# Editing an antibody Fv against a stress-response A/B barrel protein

The starting design is an antibody Fv modelled across the helices and loops of a stress-response A/B barrel domain-containing protein from Micrococcales.

Starting design: VH: EVQLVQSGAEVKKPGSSVKVSCKASGYGFFLPIFSWVRQAPGQGLEWMGEIHLPVDFIYYAQKFQGRVTITADESTSTAYMELSSLRSEDTAVYYCARLSGRHPTYFEYWGQGTLVTVSS VL: NFMLTQPHSVSESPGKTVTISCTRSSGKVKYYYVQWYQQRPGSAPTTVIYRNKDRASGVPDRFSGSIDSSSNSASLTISGLKTEDEADYYCQSSTYGVNARVFGGGTKLTVL

Target: MTLRHVVSWKLNGETREERDEQAARAIAAIEPLRESVPTVRALDVRRNELFDGDNFDVTLIADFDDAEGLAVYAGHSEHLPVVALMKQITAARAASDFTV

A model of the two together, with the target as the first chain:
């Protein structure tokens, strides 16, 4: 059984160029979590490529064995600095968690 | 080819402060995190804290909370650790360290160390 | 927060095998990767094991790491001991909260 954690963010930069820089920063901060948090079974984080302005700008897809693994990730010391960064650079966040 | 160069050895009196610098150079800094680890003579390694850039998110080890201040200047790739209210047991080698860019779970890069001696 | 407890010293003869333990006082060892560092006198530490069992570049395969959930511990095992393996060894892990990284107290390995 796999619990899939999906998070999308709308970045708060005023121009596309600003949002592209923010997205690069977000991706660089998030990708190491694949390596550093043992409960992460898979992690993919991507910049939105279509419908700029309508779609959210960055999406994370991460897989866990279960809700306990997701909870460990959420409070992990490797993750908290990333949460701080994302709060600083985003205007909106949407999340969905489901089994696959 | 990452190098961490620290400021030189210091001799301090009890009750004073010391500020140690650590300048990073070289290729491959995609995790802008500076960590500080000390080692008293004949003793083990002791993590003091670290700063995560650019958000300036800082962890301080509980033992040093209130006495240690960690700062950084991303434009110069330099981090600073200031320890106040020095005592003789603060005599130690102070290292800056950075996590591996490929495997960000271990300290791959270490400065040469800065000896701080606290004596009356 | 948590502690990592290591034996103060271990000793063994060249060619033999030694195991250094690292017991975590709280939180499950399976949720927080363990690293192992080697330090010779006068030098900064170098990594031998990361992520519980992965060897750092250039580390011979006679160094291995493991974890055990039932004892909530990690172990560094060095087989075929050589005199050059004589050093201090530190485990290190992470957690929730203010002590994001913690070192064990260190183990002096003597090769006699």
């Amino acid at each position: 059984m796999t619990l899939r954690h999906v998070v999308s963010w709308k970045l708060n930069g005023e121009t596309r160029e600003e949002r592209d820089e923010q997205a690069a920063r977000a991706i660089a901060a998030i990708e190491p979590l694949r390596e550093s948090v043992p409960t992460v079974r898979a992690l993919d984080v991507r910049r939105n490529e279509l419908f700029d302005g309508d779609n959210f700008d960055v999406t994370l897809i991460a897989d866990f064995d279960d809700a306990e693994g997701l909870a460990v990730y959420a409070g992990h010391s490797e993750h908290l600095p990333v949460v701080a960064l994302m709060k600083q650079i985003t205007a909106a966040r949407a999340a969905s968690d489901f089994t696959v | 080819e990452v190098q961490l160069v620290q400021s030189g050895a210091e001799v301090k009196k009890p009750g004073s402060s010391v500020k140690v610098s650590c300048k990073a150079s070289g290729y491959g800094f995609f995790l802008p995190i500076f960590s500080w680890v000390r080692q008293a003579p004949g003793q083990g390694l002791e993590w003091m804290g670290e700063i995560h850039l650019p958000v300036d998110f800082i962890y301080y080890a509980q033992k040093f909370q209130g006495r240690v201040t960690i700062t950084a200047d991303e434009s110069t790739s330099t981090a600073y650790m200031e320890l106040s209210s020095l005592r003789s047991e603060d005599t130690a080698v102070y290292y800056c360290a950075r996590l591996s860019g490929r495997h960000p779970t271990y300290f791959e890069y270490w400065g040469q160390g800065t000896l701080v001696t606290v004596s009356s | 927060n948590f502690m990592l407890t290591q034996p103060h010293s271990v000793s063994e003869s060249p060619g033999k095998t030694v195991t250094i333990s690292c017991t975590r006082s709280s939180g499950k060892v399976k949720y927080y990767y363990v690293q192992w560092y080697q330090q010779r006198p006068g030098s900064a530490p170098t990594t031998v094991i990361y992520r519980n069992k992965d060897r750092a570049s250039g580390v011979p395969d006679r160094f291995s790491g493991s974890i055990d959930s039932s004892s909530n511990s990690a172990s560094l095992t060095i087989s075929g001991l050589k005199t050059e393996d004589e050093a201090d060894y530190y485990c290190q892990s992470s957690t929730y909260g203010v002590n994001a990284r913690v070192f064990g107290g260190g183990t002096k390995l003597t090769v006699l």

Numbering is sequential along each chain. Binder residues carry VH or VL, and unprefixed residues are the target's.

CDR-H2 lies against R25 and the helix around P81, while CDR-H3 meets P32, E35 and S36. CDR-L1 reaches P38, T39, E68 and V72, VL R51 pairs with E35, and CDR-L3 follows G75 to E78. Every structure and binding outcome here is predicted, and none is measured. Each design edits the working design, meaning the best so far.

## VH T105K + VL T95Q

Q: VH T105 rests against E35 and S36, and the VL T95 backbone hydrogen-bonds to S77. Will lysine and glutamine let the binder engage more strongly?

A: No, far less strongly, by prediction. No reliable pose emerges. The longer side chains may crowd the interface, though neither can be blamed alone.

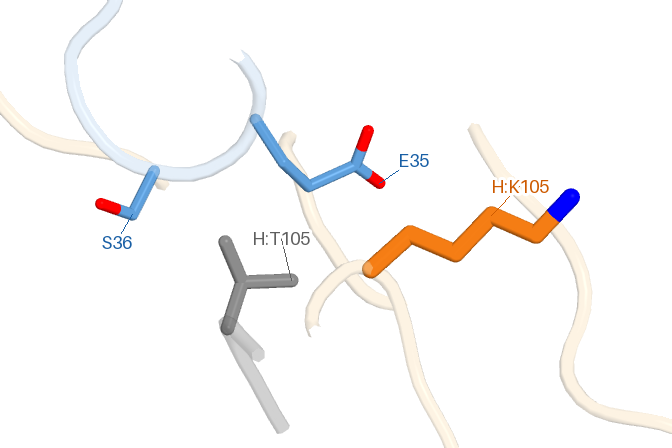
VH T105K overlaid on the earlier pose near E35 and S36, with the old side chain gray, the new one orange and target residues blue. Each close-up shows one of several predicted models, with close polar atoms joined by dashes; the text goes by what most predictions agree on, which may be fewer bonds.

## VL S94R + VL T95H

Q: In CDR-L3, VL S94 grazes H76 and S77, and VL T95 bonds to S77. Are arginine and histidine edits I'd regret ordering?

A: Probably; predicted binding gets far worse. The binder cannot be placed with confidence, perhaps because two bulky residues keep its loop from approaching S77.

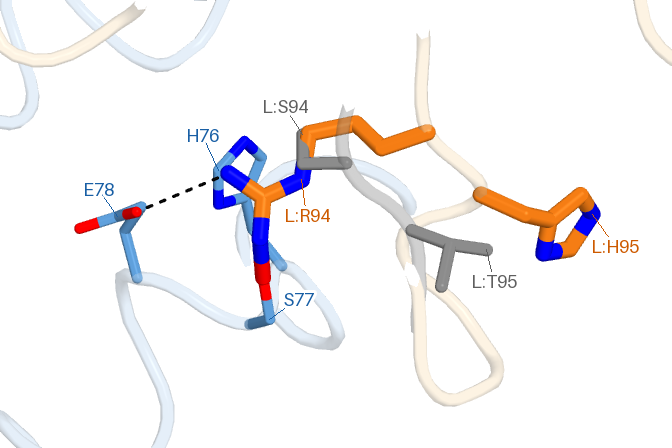
VL S94R + VL T95H beside H76, S77 and E78.

## VL Y31K + VL Y32L

Q: In CDR-L1, VL Y31 lies against T39, E68 and V72 and hydrogen-bonds to E68 and, by its backbone, H76. VL Y32 touches H76. State whether replacing both is favourable or unfavourable.

A: Strongly unfavourable in the prediction, with no dependable pose. Losing both rings probably removes a broad packing surface.

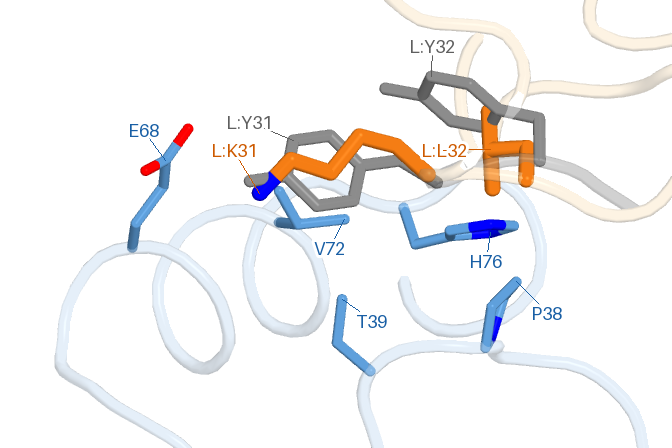
VL Y31K + VL Y32L overlaid on the earlier pose, with P38, T39, E68, V72 and H76.

## VH T105H + VL Y96L

Q: VH T105 contacts E35 and S36, and VL Y96 covers G75. Assess whether this design is likely to gain or lose affinity.

A: It is predicted to lose a great deal, and its placement is uncertain. Both designs that enlarge VH T105 fare badly, hinting at limited room, but each carries a second edit.

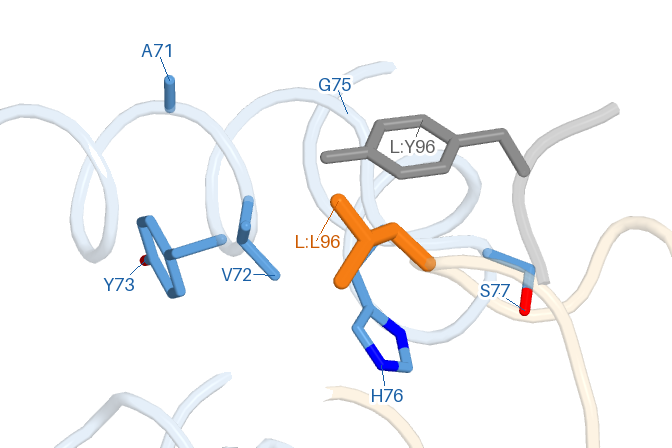
VL Y96L overlaid on the earlier pose, near V72, G75, H76 and S77.

## VH L31V

Q: VH L31 in CDR-H1 leans on the target's P32. Does valine leave binding better or worse than in the working design?

A: Worse, as modelled. Valine makes no lasting contact, probably because it is too short to reach the proline ring. The start remains the working design.

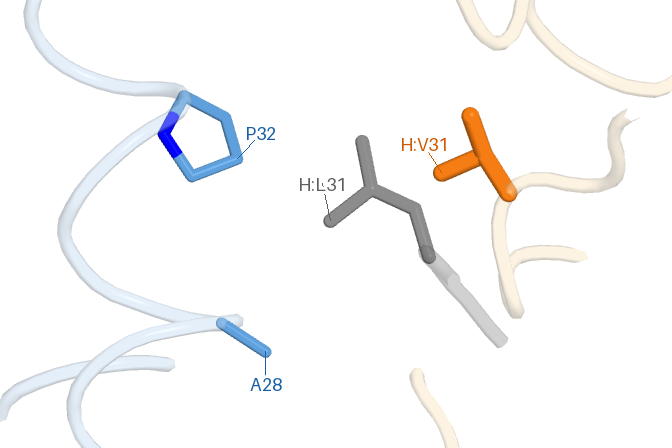
VH L31V near target A28 and P32.

## VH P54L

Q: VH P54 in CDR-H2 sits against R25. Will leucine let the binder engage more strongly?

A: Yes, stronger binding is predicted. The VH L54 backbone hydrogen-bonds to R25, although VH F57 loses touch with L80. Removing proline's ring may free the backbone to make this bond. The edit joins the working design.

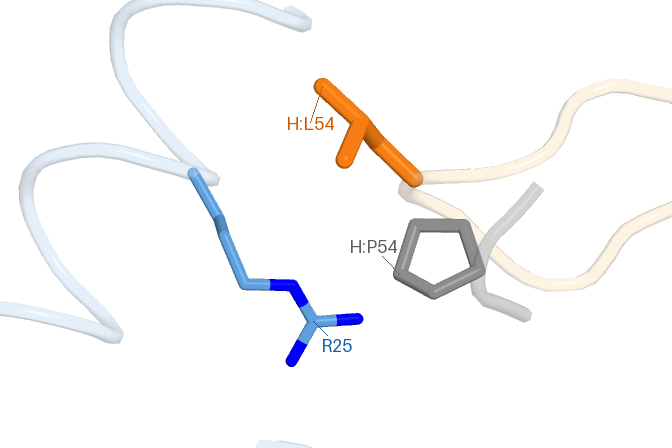
VH P54L beside R25.

## VL Y33R

Q: VL Y33 in CDR-L1 lies over S36 and P38. Would I regret ordering arginine here?

A: Probably; computed binding gets worse. Arginine keeps the P38 contact and bonds to the E35 backbone, while VL R51 loses its own bond to that backbone. VL A100 gains a backbone bond to S77, but the exchange apparently does not repay the lost aromatic packing.

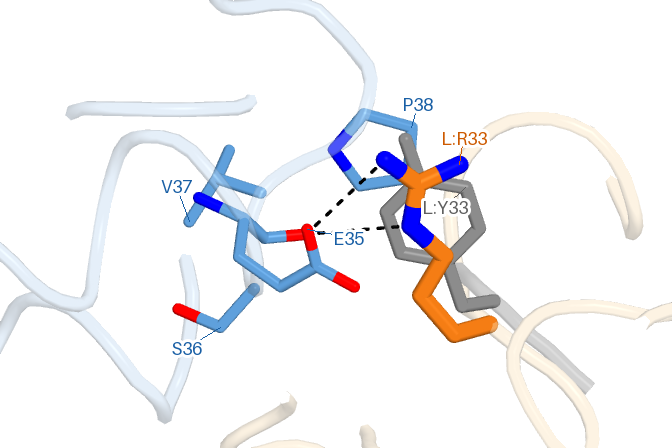
VL Y33R with E35, S36, V37 and P38.

## VH F57Y

Q: VH F57 in CDR-H2 touches P81 and A84. State whether tyrosine is favourable or unfavourable.

A: Neither; the prediction looks neutral. The ring keeps both contacts, and VH T105 picks up contact with E35. The hydroxyl seems to add little, and the working design keeps phenylalanine.

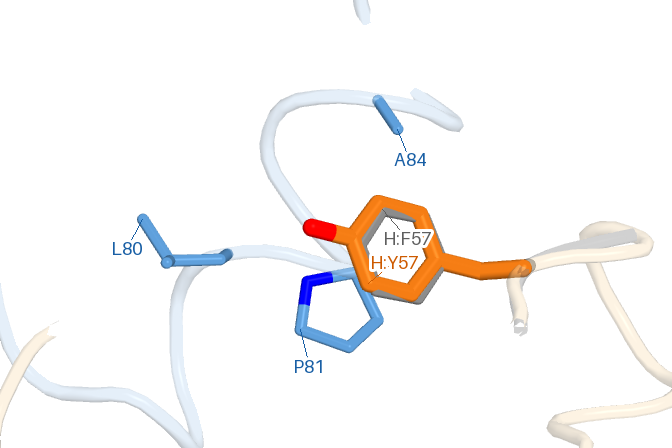
VH F57Y near L80, P81 and A84.

## VH H52W + VH G101R

Q: VH H52 in CDR-H2 touches P81, while VH G101 in CDR-H3 has no stable contact. Is this design likely to gain or lose affinity?

A: It is expected to gain. Tryptophan spans E78 and P81, while arginine finds no steady partner. The broader ring is a plausible cause, though the edits are not tested separately. Both are carried forward.

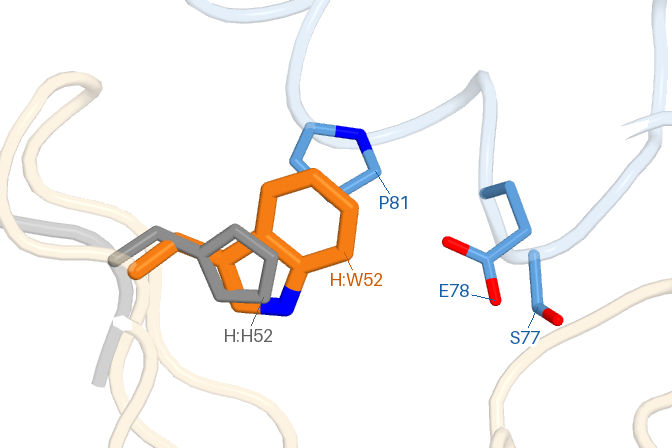
VH H52W with S77, E78 and P81.

## VL T95A + VL Y96A

Q: VL T95 holds S77 through backbone hydrogen bonds, and VL Y96 rests on G75. Do two alanines leave binding better or worse?

A: Better, by prediction. VL A95 keeps the bonds, while VL A96 only brushes G75, H76 and S77. Backbone bonding needs no large side chain, so small residues may let the loops fit together more easily. Both edits enter the working design.

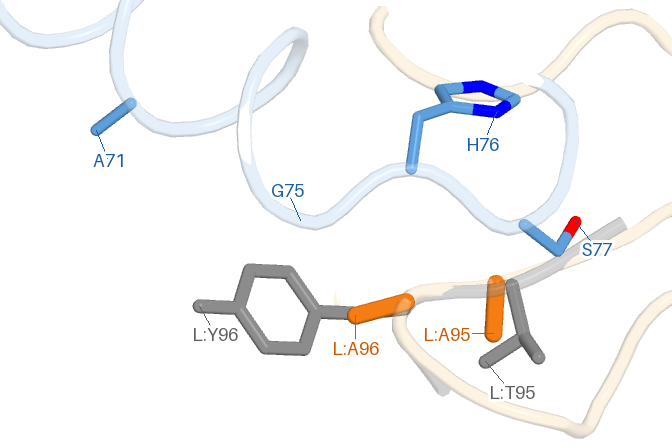
VL T95A + VL Y96A near A71, G75, H76 and S77.

## VH Y59F + VL A100Y

Q: VH Y59 contacts S77 and P81 and hydrogen-bonds to the S77 backbone, while VL A100 grazes S77. Will these edits let the binder engage more strongly?

A: No, modelled binding is far weaker. VH F59 keeps only P81, and VL Y100 hardly meets S77. VH W52, VH L54 and VH V55 lose contact with E78, A28 and P81 respectively, though VH P104 gains E35. The missing hydroxyl, the added bulk or both may unsettle CDR-H2.

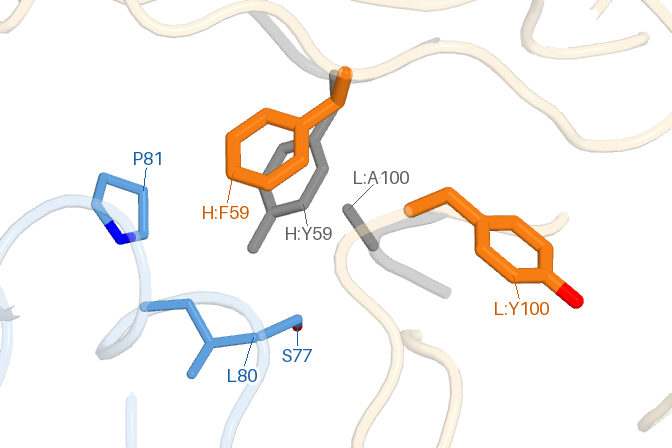
VH Y59F + VL A100Y with S77, L80 and P81.

## VH W52K + VL Y31H

Q: VH W52 covers E78 and P81. VL Y31 touches T39, E68 and V72 and bonds to E68 and H76. Would I regret ordering this pair?

A: Probably; predicted binding declines. Lysine keeps P81 and forms a salt bridge with E78, but VH V55 loses P81. Histidine retains the tyrosine's packing without its hydrogen bonds. The new charge pair apparently cannot offset these losses.

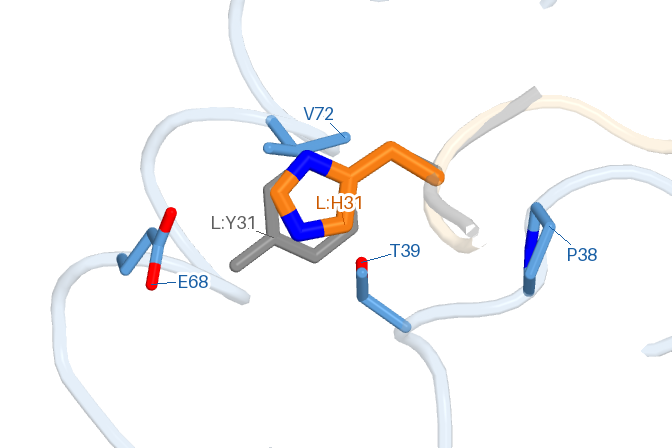
VL Y31H with P38, T39, E68 and V72.

## VL Y33N

Q: VL Y33 now lies along S36, V37 and P38. State whether asparagine is favourable or unfavourable.

A: Unfavourable, as computed. Asparagine touches P38 and bonds to the E35 and S36 backbones. VH T105 gains contact with E35, but VL R51 loses its salt bridge there. As with arginine, new polar bonds seem a poor substitute for the ring.

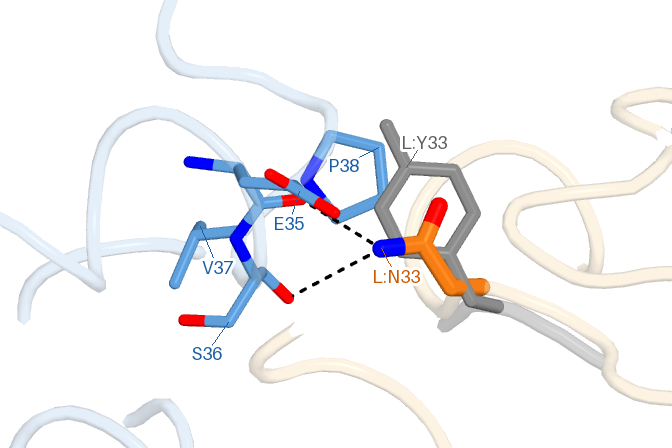
VL Y33N beside E35, S36, V37 and P38.

## VH V55Q

Q: VH V55 in CDR-H2 nestles against P81 and L85. Assess whether glutamine is likely to gain or lose affinity.

A: Likely neither; predicted affinity holds. Glutamine keeps both contacts and reaches A29, a gain perhaps cancelled by placing a polar group among nonpolar neighbours. Valine stays.

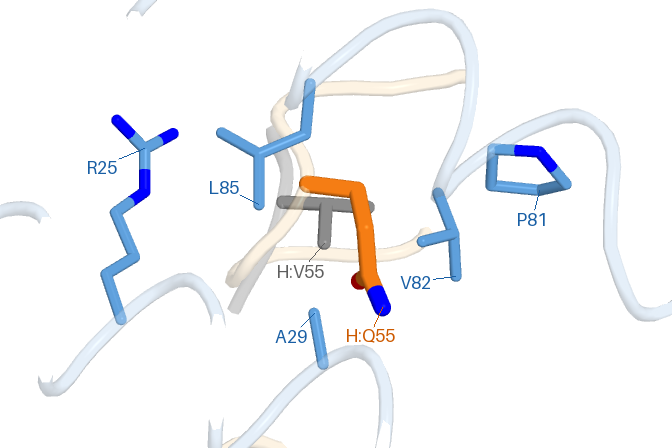
VH V55Q among R25, A29, P81, V82 and L85.

## VH W52S + VH L54V

Q: VH W52 spans E78 and P81. VH L54 now touches R25, A28 and A29, besides its backbone bond to R25. Do smaller residues leave binding better or worse?

A: Worse, in the prediction. Serine has no steady contact, and valine keeps the bond and both alanines but stops packing against R25. The lost surface probably outweighs new E35 contacts from VH H103 and VH P104.

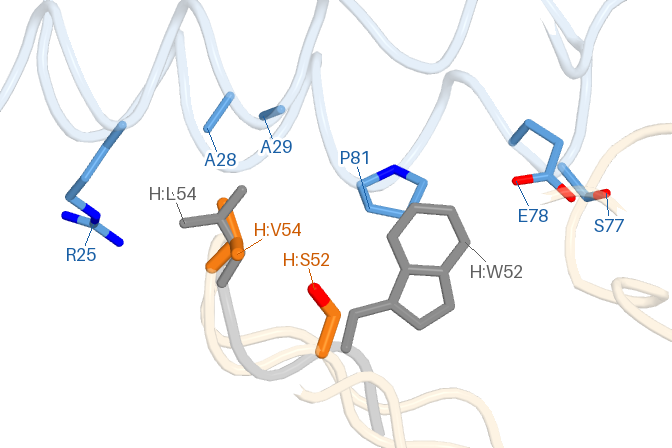
VH W52S + VH L54V with R25, A28, A29, S77, E78 and P81.

## VH R101F

Q: VH R101 only skims the target's P32. Will phenylalanine let the binder engage more strongly?

A: No, about as strongly, as modelled. Phenylalanine skims P32 too, suggesting that this peripheral position does not depend on charge. Arginine stays.

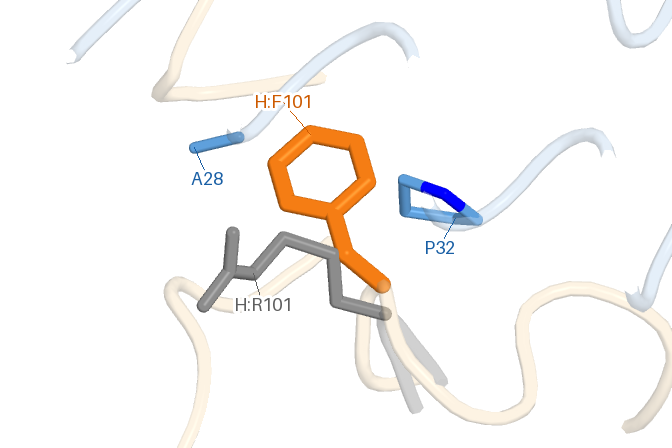
VH R101F near target A28 and P32.

## VL R101N

Q: On the other chain, VL R101 in CDR-L3 forms a salt bridge with E78. Is asparagine an edit I'd regret ordering?

A: Probably; binding is expected to worsen. Short, neutral asparagine makes no lasting contact. VH L31 gains contact with P32, and VH H103 and VH T105 with E35, but these seem not to replace the charge pair.

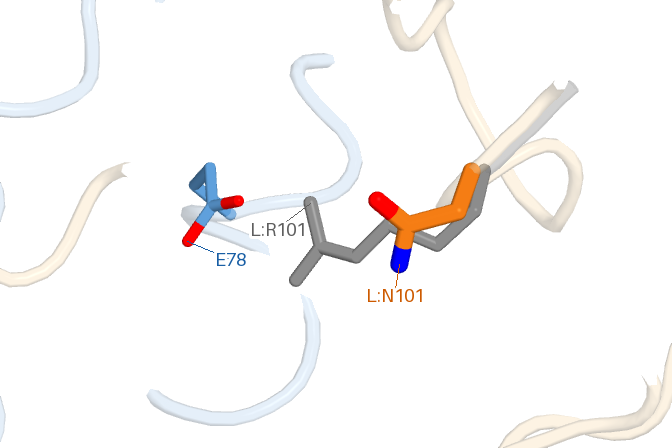
VL R101N beside E78.

## VH P32Y

Q: VH P32 in CDR-H1 has no steady contact with the target. State whether tyrosine is favourable or unfavourable.

A: Favourable, by prediction, and the edit is kept. Tyrosine makes no steady contact either, although VH H103 now rests against E35. The contacts do not clearly explain the gain.

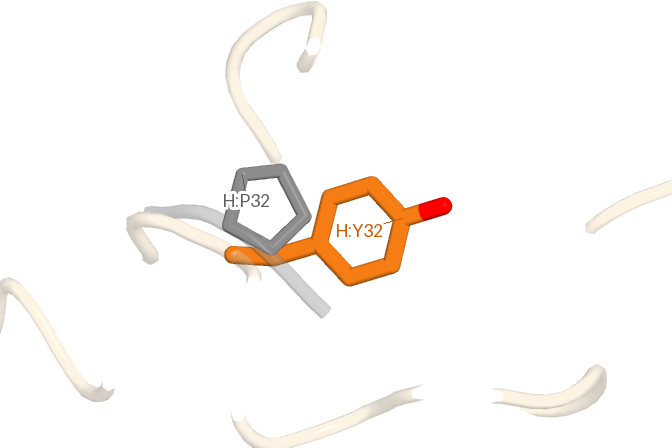
VH P32Y, with no target residue close enough to draw.

## The final design

The best design carries VH P32Y + VH H52W + VH P54L + VH G101R + VL T95A + VL Y96A. Its predicted binding is far better than the starting design's, and its interface is modelled with confidence.

Final design: VH: EVQLVQSGAEVKKPGSSVKVSCKASGYGFFLYIFSWVRQAPGQGLEWMGEIWLLVDFIYYAQKFQGRVTITADESTSTAYMELSSLRSEDTAVYYCARLSRRHPTYFEYWGQGTLVTVSS VL: NFMLTQPHSVSESPGKTVTISCTRSSGKVKYYYVQWYQQRPGSAPTTVIYRNKDRASGVPDRFSGSIDSSSNSASLTISGLKTEDEADYYCQSSAAGVNARVFGGGTKLTVL

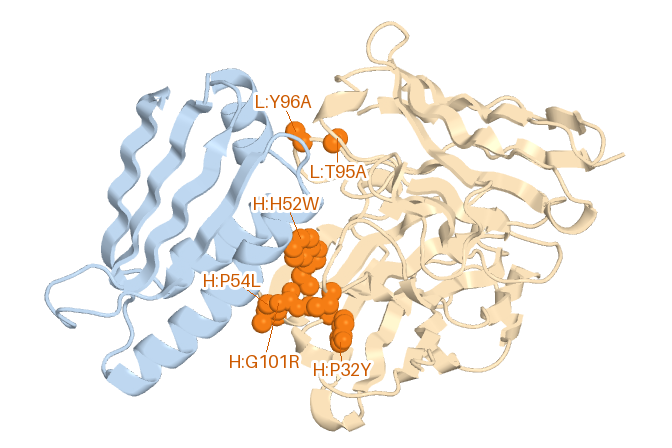
The whole final complex, with the target pale blue, the binder pale orange and side chains that differ from the start as orange spheres.

## What this target wants from a binder

Around P81, the predictions favour aromatic packing from VH W52, VH F57 and VH Y59, the last also bonding to the S77 backbone. Nearby, leucine suits VH 54, covering R25, A28 and A29 while its backbone bonds to R25.

On the light chain, they favour tyrosines: VL Y31 at T39, E68 and V72, VL Y32 at H76, and VL Y33 along S36 to P38. Positive side chains meet the target's acids, with VL K28 at E68, VL R51 at E35 and VL R101 at E78, though only the last is tested directly. Alanines at VL 95 and VL 96 suit a loop that grips by its backbone, through VL A95 to S77 and VL G97 to G75.

Glutamine at VH 55, tyrosine at VH 57 and phenylalanine at VH 101 are tolerated, and tyrosine is preferred to proline at VH 32 for unclear reasons. The predictions argue against shortening VH L31, trading the VL Y33 ring for polar bonds or removing the VL R101 charge. Paired edits also caution, less specifically, against bulk at VH 105, VL 94, VL 95 and VL 100, and against giving up VH W52, VL Y31 or the VH Y59 hydroxyl.